# Fitting a minibinder to a TlpA disulfide reductase

The surface in question is a patch of loops and neighbouring helices on a TlpA disulfide reductase family protein from Nocardioides. It mixes prolines, valine and aromatic rings with polar and charged side chains, and a 74-residue minibinder covers it.

Target: MRVLPDLSLRCLTSQEEVRLRDLGGRAMVVNLWATWCGPCRAEMPMLQAAHDDLGGQVAFLGVGTKDPSTVAGPFLEEVGVRYPQVVDPAAELLRATQVPGLPVTLFLAPDGEIVDQHIGRLDRDTLDELVAKILEDAASRH

Starting binder: SNLGEVRARAEEIMAYVERHRAELEARGLAFLVKAAEQQFRRVMEAVRAGDEERAEESLRKLEEVYNFIKLMLQ

Every structure and change in binding here is computed, not measured. Each trial mutates the parent sequence, the best binder so far, and is compared with it. Residues belong to the binder unless marked as the target's.

## Trial 1: L29K, K61L, N67D, M72Q

In helix 3, K61 rests against target T70, M72 grazes target W36, and N67, like L29 in helix 2, has no steady contact. Should we worry about these mutations?

Result: No, predicted binding improves, and this becomes the parent sequence. L61 still meets target T70, K29 and Q72 brush target W36, and A35 gains target V71. Leucine may suit threonine's methyl group, but no mutation is isolated.

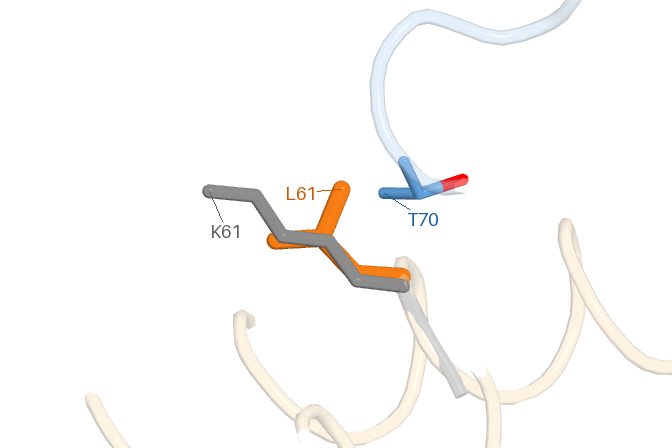
K61L beside target T70, with the old side chain gray, the new orange and the target blue. The close-ups each come from a single predicted structure, whose polar contacts are dashed; a bond that most other predictions lack is treated as absent in the text.

## Trial 2: F31W, L32N, A35V, Q38T

Along helix 2, F31 lies against target T35, P74, F75 and E78. L32 and A35 share target V71, A35 also meets target P74, and Q38 skims target P74 and E77. True or false: this variant binds less tightly?

Result: True, far less tightly by prediction, and it is dropped. No reliable bound arrangement emerges. Larger residues may crowd the interface, while asparagine replaces a nonpolar contact.

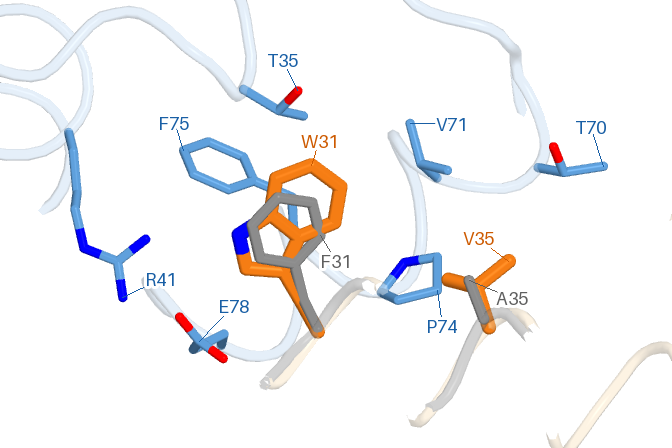
F31W and A35V overlaid on the parent's pose, near target V71, P74 and F75.

## Trial 3: K29L, Q38K, S58E, F68H

F68, in helix 3, covers target P68 and V71. K29 and Q38 touch the target only lightly, and S58 has no steady partner. Is binding gained or reduced?

Result: Reduced, as modelled, so the parent stays. H68 keeps target V71 but loses target P68, and A35 loses target V71. The smaller, more polar ring may cover this patch poorly, though the other mutations could contribute.

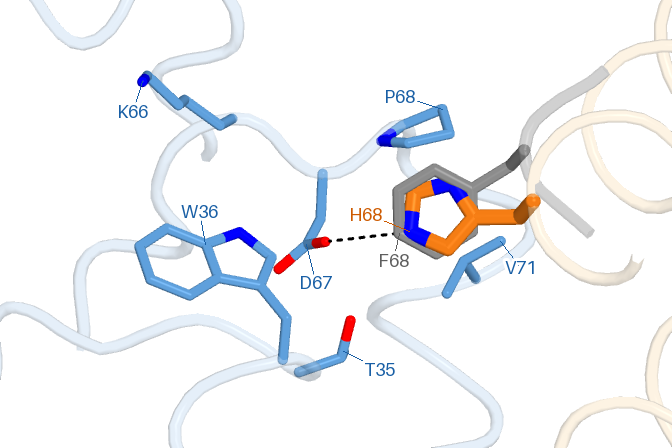
F68H near target W36, P68 and V71.

## Trial 4: Y16W

Y16 sits in helix 1 without lasting target contact. Is tryptophan here cause for concern?

Result: No, it is expected to enhance binding and is carried forward. W16 has no steady contact either, so the interface does not explain the gain.

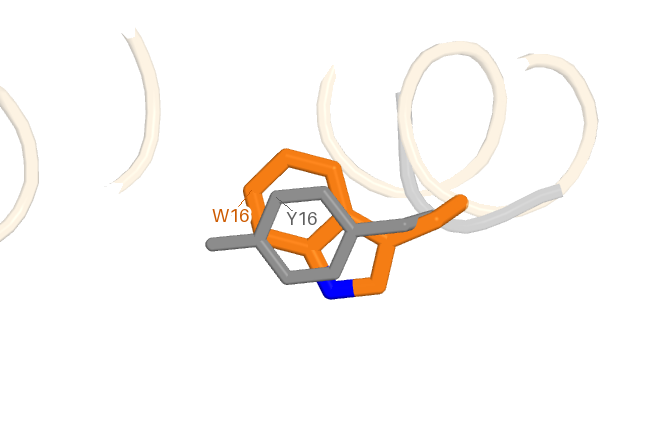
Y16W, with no target residue close enough to draw.

## Trial 5: F31T, A35D, Q38K, E64F

F31 and A35 both meet target P74, which Q38 grazes. In helix 3, E64 leans on target P68 and hydrogen-bonds to target T70. True or false: these mutations loosen binding?

Result: True, predicted binding falls steeply, and the parent stands. The variant finds no convincing placement. Losing a ring and putting a charge beside nonpolar residues are both plausible costs.

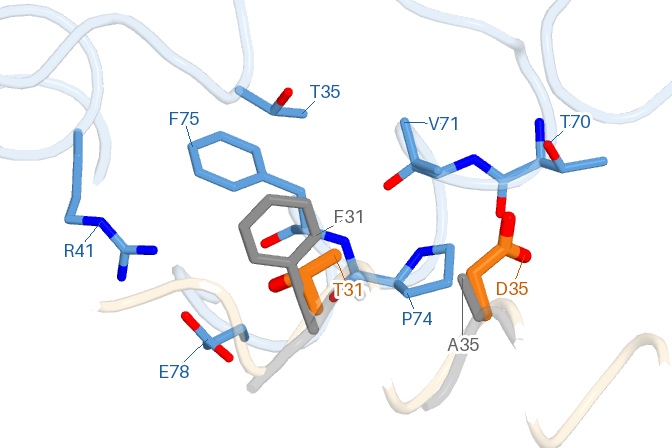
F31T and A35D overlaid on the parent's pose, near target V71, P74 and F75.

## Trial 6: K29R, F31S, Q39K, E64Y

K29 has no steady contact in this parent, F31 lies against target P74 and F75, and both Q39 (helix 2) and E64 engage target T70. Does binding rise or fall?

Result: It falls sharply in the prediction, and nothing is kept. Without a dependable complex, we can only suspect that small, polar serine cannot replace the phenyl ring.

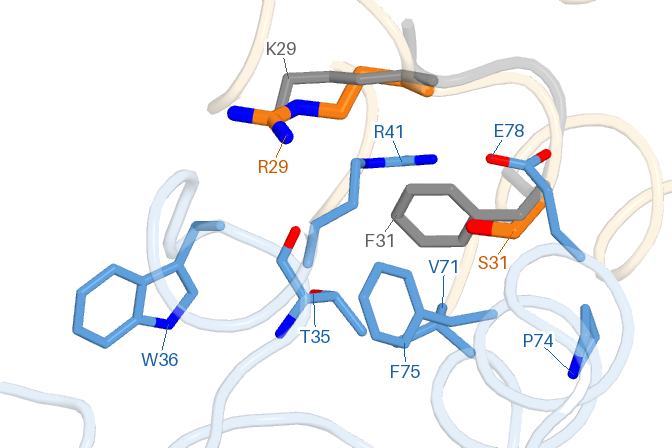
F31S and K29R overlaid on the parent's pose, near target W36, P74 and F75.

## Trial 7: G28E, R41Q, R48S, Y66Q

The backbone of loop residue G28 hydrogen-bonds to target R41. The binder's own R41 and R48 (helix 2) and Y66 (helix 3) lack steady contacts. Should we fear for binding?

Result: No, computed binding improves, and all four mutations stay. E28 keeps the backbone bond, yet three contacts disappear: K34's salt bridge to target E77, E64's hydrogen bond to target T70, and V65's packing against target V71. Glutamate might complement the target's arginine, but the contacts leave the gain unexplained.

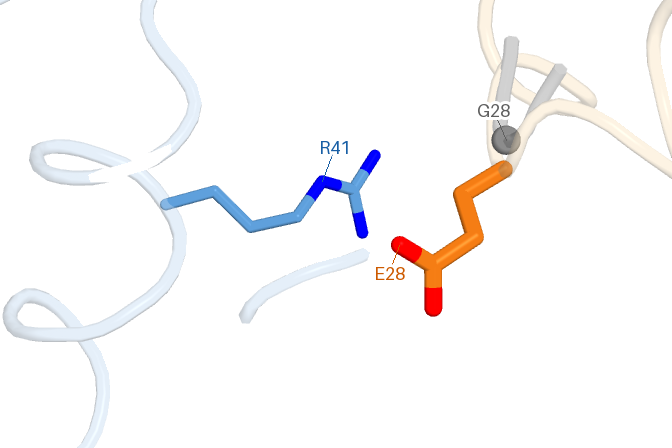
G28E beside target R41.

## Trial 8: V65T

V65, in helix 3, now only brushes target T70 and V71. True or false: threonine weakens binding?

Result: False, tighter binding is predicted, giving a new parent sequence. T65 hydrogen-bonds to target T70, K34 regains its salt bridge, and F68 adds target W36, while L61 eases off target T70. Threonine is about valine's size, so it probably supplies a polar partner without crowding.

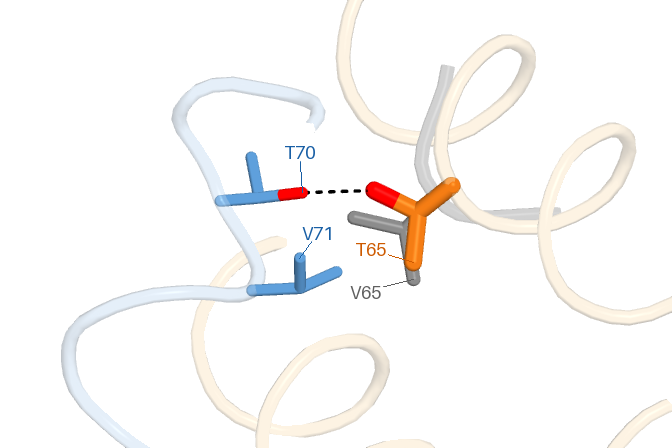
V65T beside target T70 and V71.

## Trial 9: F31K, K34R, E64F, F68S

F31 and K34, in helix 2, both contact target P74, and K34 pairs with target E77. E64 meets target P68, and F68 spans target W36, P68 and V71. Is binding strengthened or weakened?

Result: Greatly weakened, by prediction, and the variant is discarded. Its contacts cannot be read with confidence, but exchanging both phenyl rings for polar side chains probably removes much of the nonpolar packing.

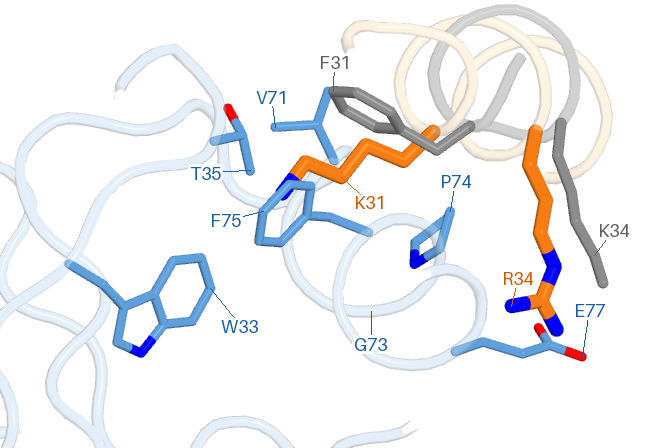
F31K and K34R overlaid on the parent's pose, near target P74, F75 and E77.

## Trial 10: A35T, Q38M, L61H, T65W

A35 sits against target V71 and P74, and T65 bonds to target T70. Q38 skims target P74, and L61 skims target S69 and T70. Should these mutations worry us?

Result: Yes, binding is predicted to worsen greatly, so the parent remains. No trustworthy complex forms. Tryptophan removes the bonding hydroxyl, and added bulk at 35 or 65 may push the surfaces apart.

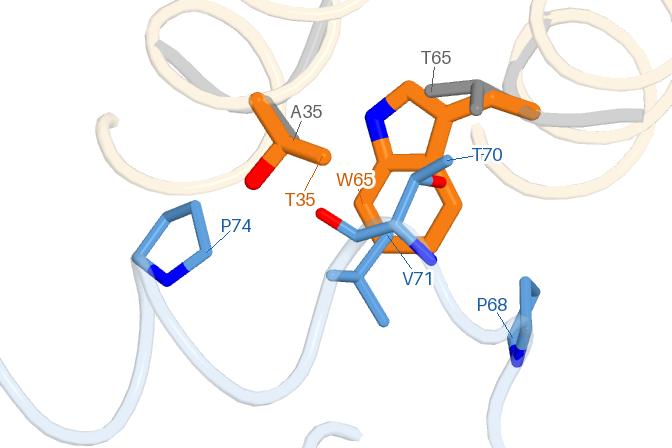
T65W and A35T overlaid on the parent's pose, near target T70, V71 and P74.

## Trial 11: F31A

F31 nestles among target T35, P74, F75 and E78, with a backbone hydrogen bond to the last. True or false: alanine here binds less tightly?

Result: True, by a wide computed margin, and F31 stays. This mutation alone leaves the binder without a reliable placement, suggesting that the ring is an anchor whose space a methyl group cannot fill.

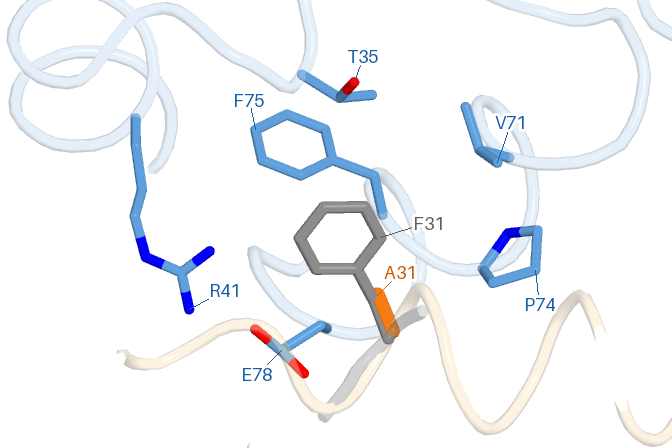
F31A overlaid on the parent's pose, near target T35, P74, F75 and E78.

## Trial 12: F31H

The same F31, touching target T35, P74, F75 and E78, becomes histidine. Is binding gained or reduced?

Result: Much reduced, as modelled, and the parent is retained. H31 keeps most of those contacts and even adds a hydrogen bond to target E78, but it loses target T35, while A35 loses target P74. The extra bond apparently cannot make up for a smaller, more polar ring.

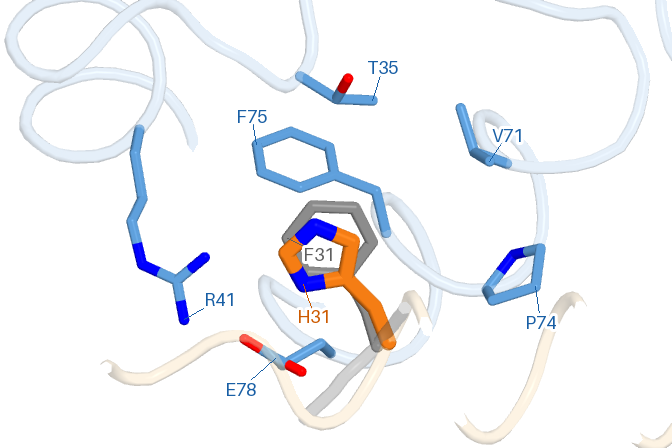
F31H among target T35, P74, F75 and E78.

## Trial 13: L32Y, L61T, E64L, F68L

L32 contacts target V71, L61 grazes target T70, E64 meets target P68, and F68 covers target W36, P68 and V71. Is binding at risk?

Result: Yes, a large loss is predicted, and the variant is set aside. Y32 keeps target V71 and T61 settles against target T70, but L64 leaves target P68, the only partner L68 retains. T65 loses its hydrogen bond, Q39 trades packing for a bond to target T70's backbone, and F31 gains target V71. Thinner coverage by helix 3 may outweigh the additions.

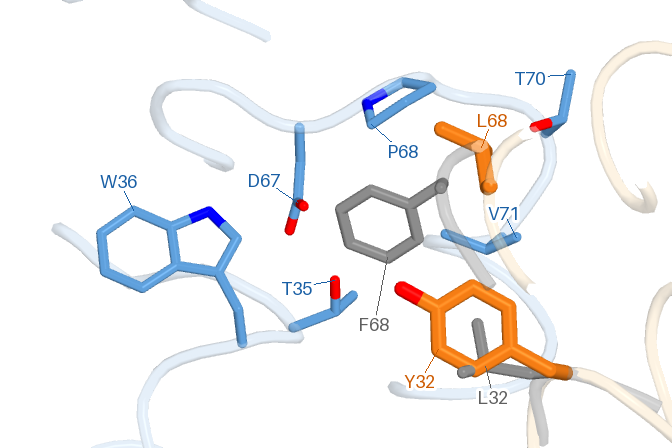
F68L and L32Y near target W36, P68 and V71.

## Trial 14: E28N, F31Q, Q39L, E64Y

E28's backbone bonds to target R41, F31 sits by target P74 and F75, Q39 touches target T70, and E64 touches target P68. True or false: this variant holds less tightly?

Result: True, predicted binding is far weaker, and the parent is unchanged. No credible bound structure appears. Losing F31 could suffice, as with alanine, although glutamine is not tested alone.

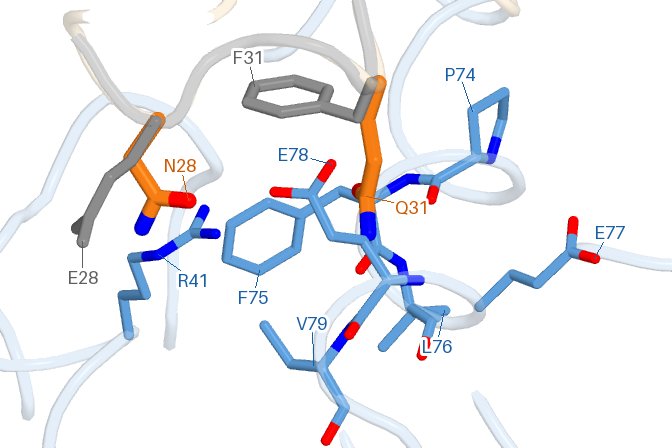
F31Q and E28N overlaid on the parent's pose, near target R41, F75 and E78.

## Trial 15: E64T

E64 lies against target P68. Does threonine raise or lower binding?

Result: It lowers predicted binding, so E64 stays. T64 still meets target P68, so the contacts offer no clear reason. Glutamate's reach or its greater preference for helices may matter.

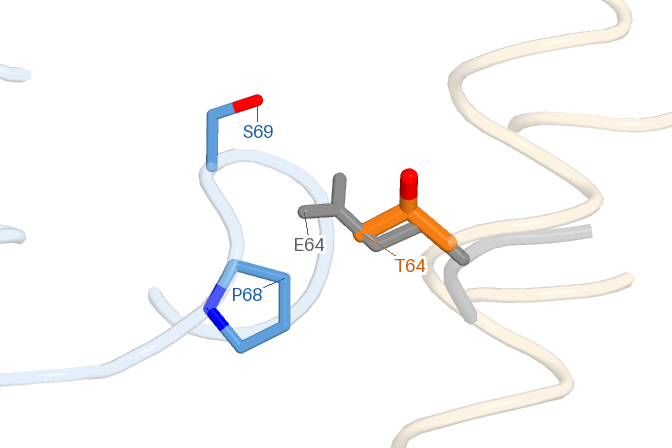
E64T beside target P68 and S69.

## Trial 16: F68H

F68 bridges target W36, P68 and V71. Should histidine alone worry us?

Result: Yes, binding is expected to worsen severely, with no dependable complex, and F68 is kept. This patch seems to favor a large nonpolar ring. The loss exceeds that in trial 3, where the parent and accompanying mutations differ.

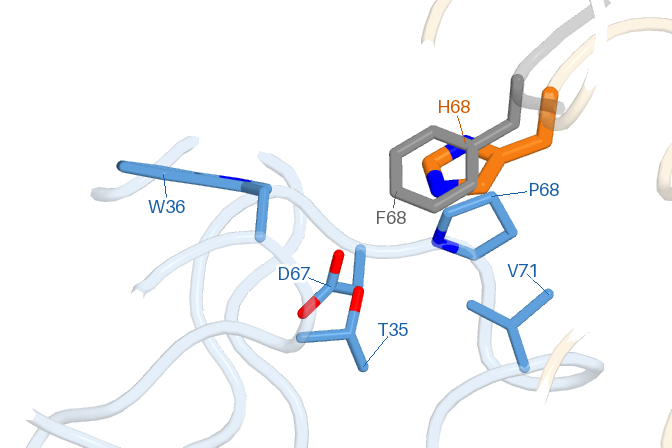
F68H near target W36, P68 and V71.

## The overall best design

The design from trial 8 is predicted to bind far better than the start, with a confidently modelled interface. It carries Y16W, G28E, L29K, R41Q, R48S, K61L, V65T, Y66Q, N67D and M72Q.

Final binder: SNLGEVRARAEEIMAWVERHRAELEAREKAFLVKAAEQQFQRVMEAVSAGDEERAEESLRLLEETQDFIKLQLQ

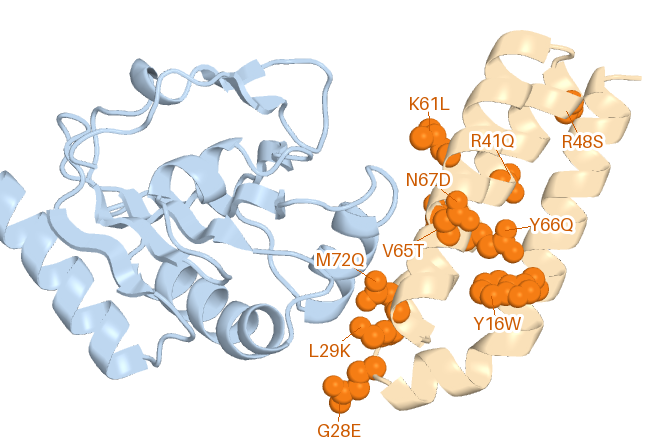
The final complex, with the target pale blue, the binder pale orange and side chains that differ from the start as orange spheres.

## What does this target want?

The predictions favor two phenylalanine anchors: F31 against target T35, P74, F75 and E78, and F68 against target W36, P68 and V71. Single mutations also favor threonine over valine at 65, where it hydrogen-bonds to target T70, glutamate over threonine at 64, and, for unclear reasons, tryptophan over tyrosine at 16.

Other roles are modelled but never tested singly. Nonpolar L32 and small A35 cover target V71, K34 pairs with target E77, Q39 meets target T70, and the backbone at 28 bonds to target R41.

Above all, the predictions argue against smaller or more polar side chains at either anchor, even one that adds a hydrogen bond. More tentatively, they discourage bulk or charge at 35 and a large ring at 65.